# Reading a nanobody interface on a Muldoonvirus protein

A tryptophan sits on one strand of a small phage protein from Muldoonvirus, with an aspartate two positions away on either side. This patch of aromatic surface and negative charge is part of the site for a series of nanobody variants.

The target, which may be one domain of the full protein: MSSKLNVRKFGIVKLKEMSDNAWLNIAGIDATSSTGIKLKKLEGQLIEDAVVFDEYDDGIYLDTWVDARALGAYCLPFSFFEVVSGEVE

The starting nanobody: QVQLQESGGGLVQAGGSLRLSCTYSGQGSSIRAVGWFRQAPGKERETVATINVILGYPQYADAVKGRFTISRDNAKDTVYLEMNSLKPEDTAVYYCASSPRQYFPLSEVNWGQGTQVTVSS

Backbone model:
Amino acid sequence: MSSKLNVRKFGIVKLKEMSDNAWLNIAGIDATSSTGIKLKKLEGQLIEDAVVFDEYDDGIYLDTWVDARALGAYCLPFSFFEVVSGEVE
Amino acid sequence: QVQLQESGGGLVQAGGSLRLSCTYSGQGSSIRAVGWFRQAPGKERETVATINVILGYPQYADAVKGRFTISRDNAKDTVYLEMNSLKPEDTAVYYCASSPRQYFPLSEVNWGQGTQVTVSS
């Protein structure tokens, strides 16, 4: 088994204000769609239940992404967030 | 290059069940997630469910939680979507897609051709 998922929890993160181009090209979400509009309303807001996943393959770092209840079925790149309250776990 | 083939769509009465399959081929070692997406006529494409095919970590849209289950069979390079308690509003073309990430960046996603699911009342 070569893949590993490392889990980090933070007290509070903030979803950054991102360009429509970043939403589409990085996250794969059309910012003008109803889904994009709903998610963009979270920009600048504090998100308290974010879980951050660091993914490794054979010991090599691949990516970091975020899940939270407010995001529904969507995970977002960690680069869309800033940490407001440090790691709690 | 990753290639994806959906199957299992069809016509079903409300309350019924279907199982969709997505078989992927090509350089499968670059795949981290497979997702099911759907698009009804005149509507935007939306995420239904995604799964990390290596670690088995699933996620679901709120509208399908408790009714749909995404799963993987790595021996067959296949991801399934079990759809139960189907409603007319689930009627759509269902697409599978693969990504080298847990999210689906526009330039890195490979799309299947889609399979029609029609739920009659």

All structures and binding outcomes here are computed, not measured. Each design is compared with the parent sequence, meaning the best one so far. Mutations are always in the nanobody, and numbering runs sequentially along each chain rather than following an antibody scheme.

## Around the CDR loops

The first design, Y57K+P105N+L106R, is predicted to bind far more weakly. In the parent sequence, Tyr57 hydrogen bonds to target Asp67, Pro105 rests on target Ile26, and Leu106 lies against target Leu24 and Asn25. The variant has no reliably modelled pose. Polar side chains may suit these packing sites poorly, though the three effects cannot be separated.

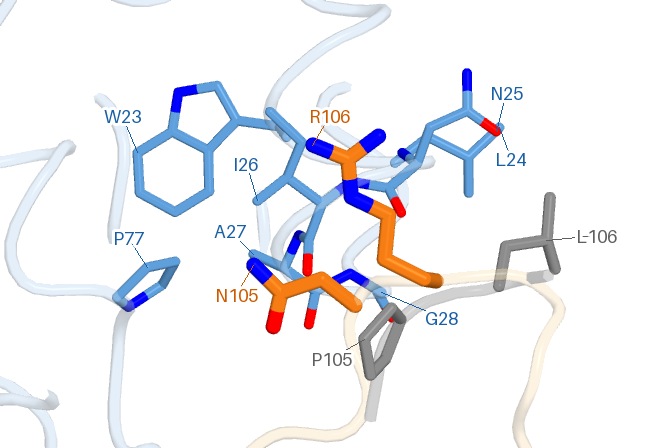
P105N+L106R overlaid on the parent pose near target Leu24, Asn25 and Ile26, with old side chains gray, new ones orange and target residues blue. Each close-up shows one of several predicted models, with close polar atoms joined by dashes; the discussion ignores those that don't recur across predictions.

With G56D, predicted binding is improved, and the mutation is kept. Neither glycine nor aspartate at this CDR2 position holds a steady contact with the target. Nearby, binder Ile54 gains packing against target Leu5 and Glu55 while binder Leu55 leaves Leu5, but the contacts offer no direct explanation.

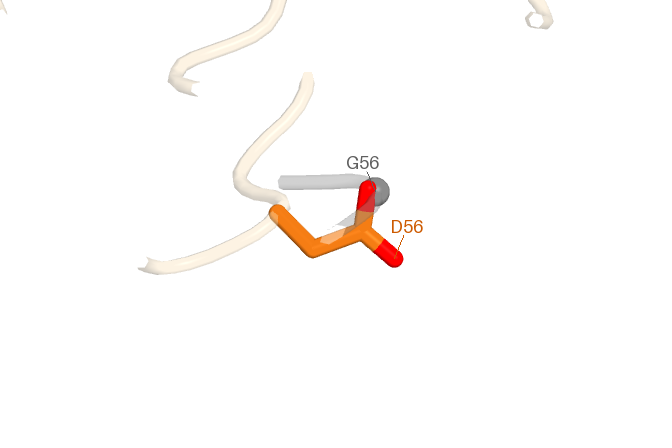
G56D, with the old binder overlaid on the new pose and no target residue near enough to draw.

G28T+A33T+I54Q is superior by the score and becomes the parent sequence. Positions 28 and 33 in CDR1 make no lasting target contact before or after. In CDR2, Ile54 touches target Ser3, Leu5 and Glu55, whereas glutamine keeps only Ser3. The pose shifts, bringing binder Arg32 against target Leu62 and letting framework Glu44 hydrogen bond to target Ser34. That repositioning may be the benefit, but no single mutation can claim it.

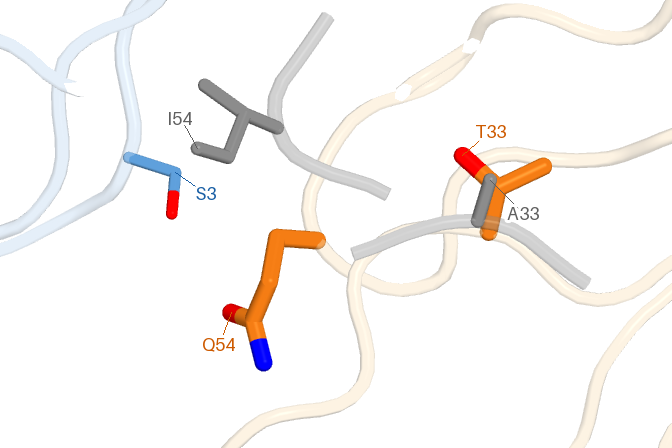
I54Q+A33T with target Ser3, the old binder overlaid on the new pose.

I31Q+L55R reduces predicted binding. Position 31 in CDR1 stays off the target. Binder Leu55, however, nestles against target Ser3, Lys4, Leu5 and Glu55, while arginine only grazes target Asp67, Ala73 and Cys75. The pose moves, and binder Arg32 loses its salt bridge to target Asp57. Either loss could contribute, and the parent sequence stands.

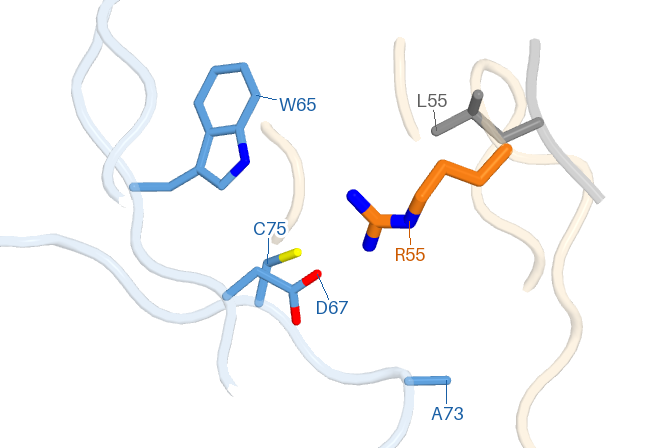
L55R near target Asp67, Ala73 and Cys75, the old binder overlaid on the new pose.

## The acidic strands

R101D is far inferior by the score. Arg101 in CDR3 forms a salt bridge with target Asp63, and with aspartate there, no dependable complex emerges. The likely reason is that an attractive pair has become two negative charges facing each other.

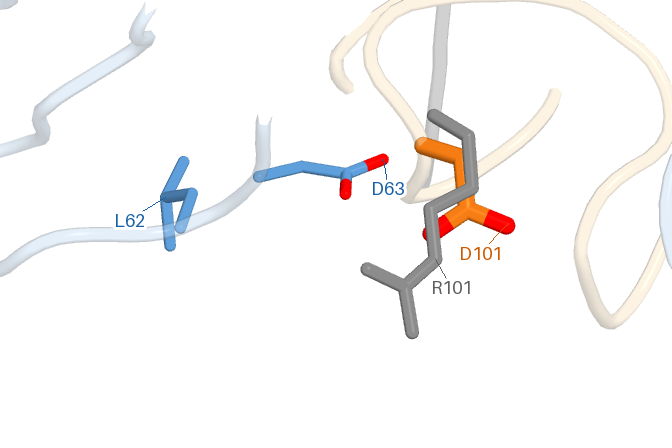
R101D placed on the parent pose beside target Leu62 and Asp63.

Predicted binding is sharply reduced by R32Q. In CDR1, Arg32 forms a salt bridge with target Asp57, hydrogen bonds to target Ser3 and leans on target Leu62. The glutamine variant cannot be placed with confidence. Glutamine can still donate hydrogen bonds, but it is shorter and neutral, suggesting that polarity alone is not enough.

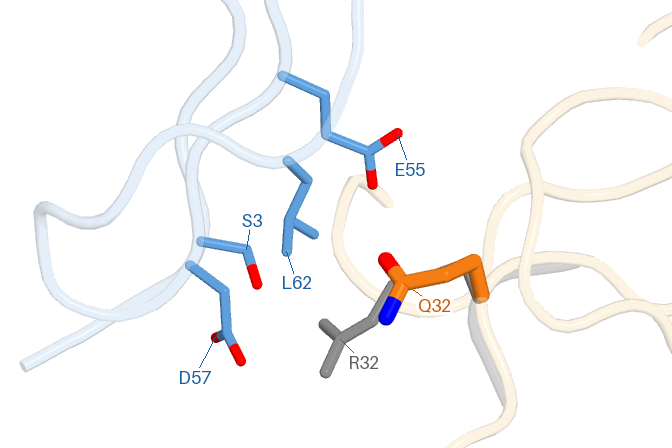
R32Q placed on the parent pose among target Ser3, Glu55, Asp57 and Leu62.

The CDR3 design Q102P+Y103F+L106Q is predicted to bind much more weakly, and its pose is uncertain. In the parent sequence, Gln102 touches target Trp65 and Cys75, and Leu106 meets target Leu24. Binder Tyr103 hydrogen bonds to target Asp63 while packing against target Trp65, Leu76 and Pro77. Phenylalanine lacks tyrosine's hydroxyl, proline constrains the backbone, and glutamine makes a hydrophobic contact polar. Any of these could matter.

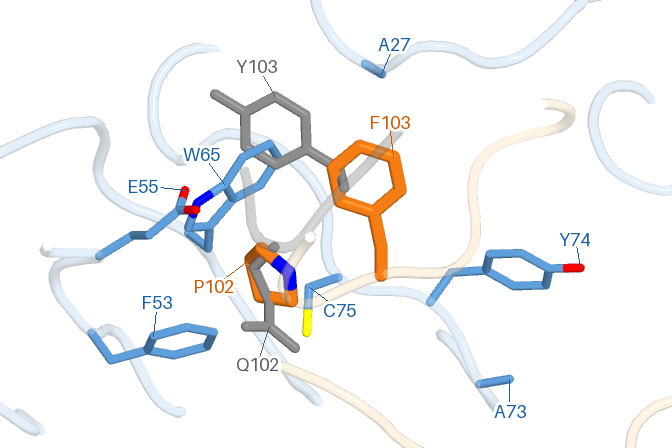
Y103F+Q102P with target residues including Phe53, Glu55, Trp65 and Cys75.

R32V greatly reduces predicted binding. No trustworthy pose replaces the one in which arginine reaches target Ser3, Asp57 and Leu62. Valine is hydrophobic, but it probably offers too little reach for the leucine, and it has no charge for the aspartate.

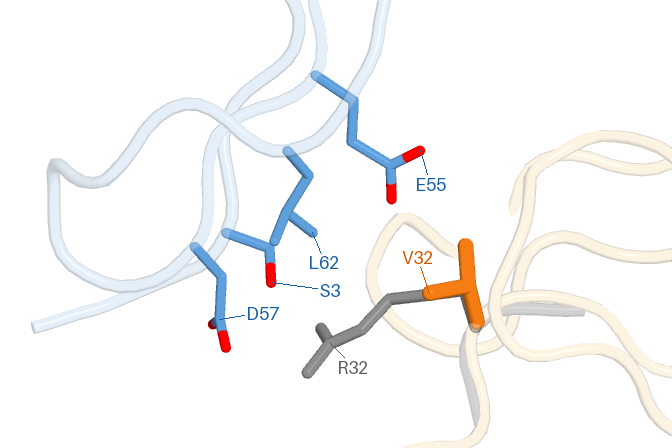
R32V overlaid on the parent pose near target Ser3, Glu55, Asp57 and Leu62.

## CDR3, from the helix to the tryptophan

By the score, P105A+L106E is far inferior. Binder Pro105 and Leu106 cover Ile26 and Leu24 on a target helix, and the variant finds no convincing placement. Alanine may loosen the loop, while glutamate would put a charge against a hydrophobic side chain.

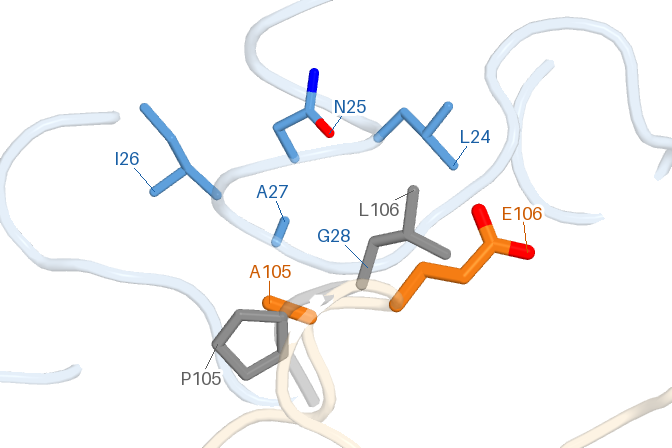
P105A+L106E on the parent pose beside target Leu24, Asn25 and Ile26.

Y103S+F104K is expected to bind far more weakly. Binder Tyr103 spans target Asp63, Trp65, Leu76 and Pro77, whereas binder Phe104 only brushes target Ala27 and Gly28. Losing the tyrosine ring is the more obvious suspect, but the mutations come together and leave no reliable pose to inspect.

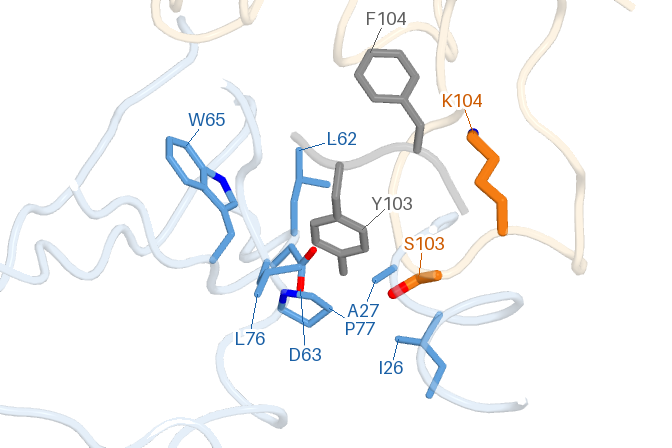
Y103S+F104K on the parent pose near target Ala27, Asp63, Trp65 and Pro77.

Q54R+Q102G improves predicted binding, and both mutations carry forward. Binder position 54 gives up its contact with target Ser3 and gains no steady replacement. Gln102 packs against target Trp65 and Cys75, which glycine merely skims. Elsewhere, binder Tyr57 gains packing against target Arg8 and Asp67, and binder Leu55 trades target Ser3, Lys4 and Leu5 for Asn6. The gain may come from how these neighbors settle.

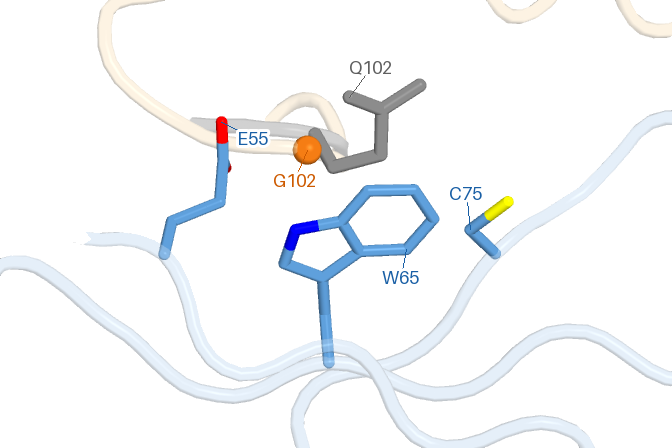
Q102G beside target Glu55, Trp65 and Cys75.

For R32N+Y57W+L106W, predicted binding is severely reduced. In the parent sequence, Arg32 pairs with target Glu55 and Asp57, and Leu106 shares a backbone hydrogen bond with target Asn25. Binder Tyr57 fits among target Arg8, Phe53 and Trp65 while bonding to Asp67. The variant's pose is unresolved. Asparagine removes a charge, and the tryptophans may be too bulky.

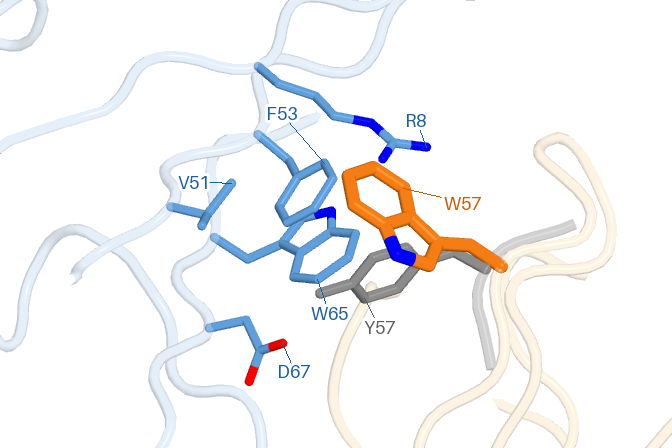
Y57W on the parent pose among target Arg8, Phe53, Trp65 and Asp67.

P105Y+L106V comes out far inferior by the score. Where proline touches only target Ile26, tyrosine spreads from target Asn25 to Gly28. Valine's backbone bonds to target Gly28, replacing leucine's bond to Asn25. Across the interface, binder Arg32 loses its salt bridge to target Asp57 and gains one to Asp63. The new contacts apparently do not repay the disruption of the old arrangement.

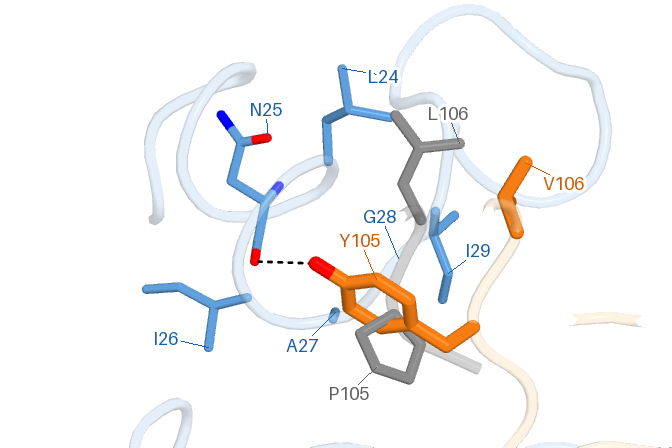
P105Y+L106V along the target stretch from Leu24 to Ile29.

## The strand face and its neighboring loop

With R32Y, the nanobody is predicted to bind much more weakly. Arginine's salt bridges to target Glu55 and Asp57, and its packing against Leu62, give way to an uncertain pose. A large aromatic side chain falls short just as glutamine and valine do, which points to positive charge on a long side chain as the useful feature.

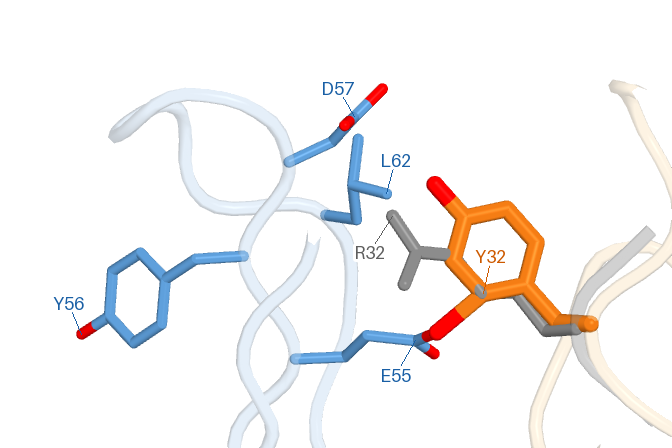
R32Y near target Glu55, Tyr56, Asp57 and Leu62.

Q59V is predicted to bind more tightly and joins the parent sequence. Gln59 in CDR2 hydrogen bonds to target Asp67 and touches target Cys75, while valine sits against target Ala73. A compact nonpolar contact may be worth more here than a hydrogen bond that must compete with water, particularly as binder Tyr57 already bonds to that aspartate.

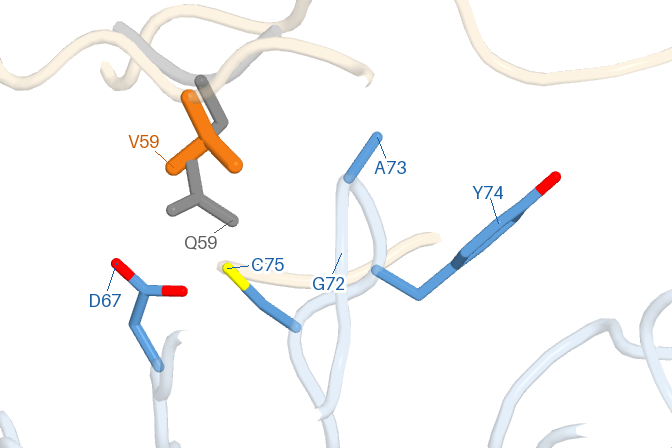
Q59V beside target Asp67, Ala73 and Cys75.

Y57K+R101K+G102A strongly reduces predicted binding. Binder Lys57 hardly reaches target Asp67 and lacks tyrosine's packing against target Arg8, Phe53 and Trp65. Binder Lys101 touches target Asp63 without arginine's salt bridge, while Ala102 sits more firmly on target Trp65 than glycine does. The effects are entangled, but simply putting positive charges near acids seems insufficient.

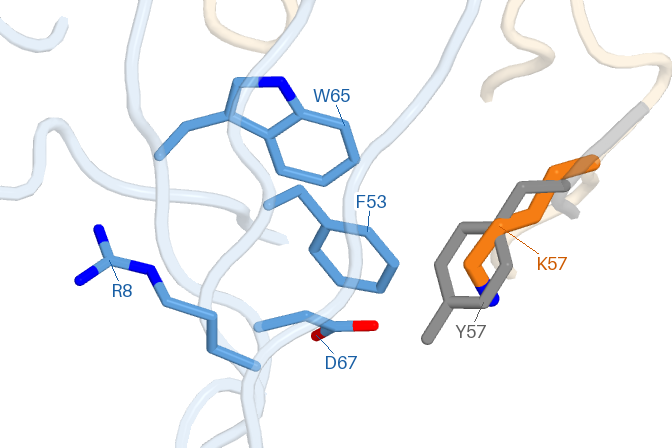
Y57K with target Arg8, Phe53, Trp65 and Asp67.

## The whole interface

The best design overall: QVQLQESGGGLVQAGGSLRLSCTYSGQTSSIRTVGWFRQAPGKERETVATINVRLDYPVYADAVKGRFTISRDNAKDTVYLEMNSLKPEDTAVYYCASSPRGYFPLSEVNWGQGTQVTVSS

It carries G28T+A33T+I54R+G56D+Q59V+Q102G relative to the start, is far superior by the score, and has a confidently modelled interface. In this model, binder Arg54 forms a salt bridge with target Asp57, a contact absent when that mutation first appears.

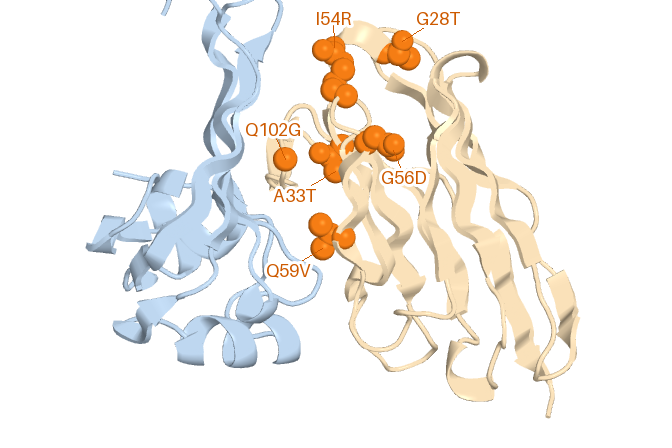
The final complex, with the target pale blue, the binder pale orange and side chains that differ from the start as orange spheres.

The predictions most clearly favor two binder arginines, each tested by single mutations: Arg32 against target Glu55 and Asp57, and Arg101 against target Asp63. They also favor binder Tyr57 and Tyr103, whose rings pack against target Trp65 while the residues hydrogen bond to its flanking aspartates. Near the target helix, they prefer the binder's Pro105 and Leu106 pair. Support for the tyrosines and this pair comes only from combined mutations.

Around that core, the models favor a small hydrophobic side chain at binder position 59 and, less certainly, leucine at 55. Positions 54, 56 and 102 leave some room for change. The predictions argue against removing the charge at 32, reversing it at 101, replacing the tyrosines, or bringing charged or bulky side chains against the helix.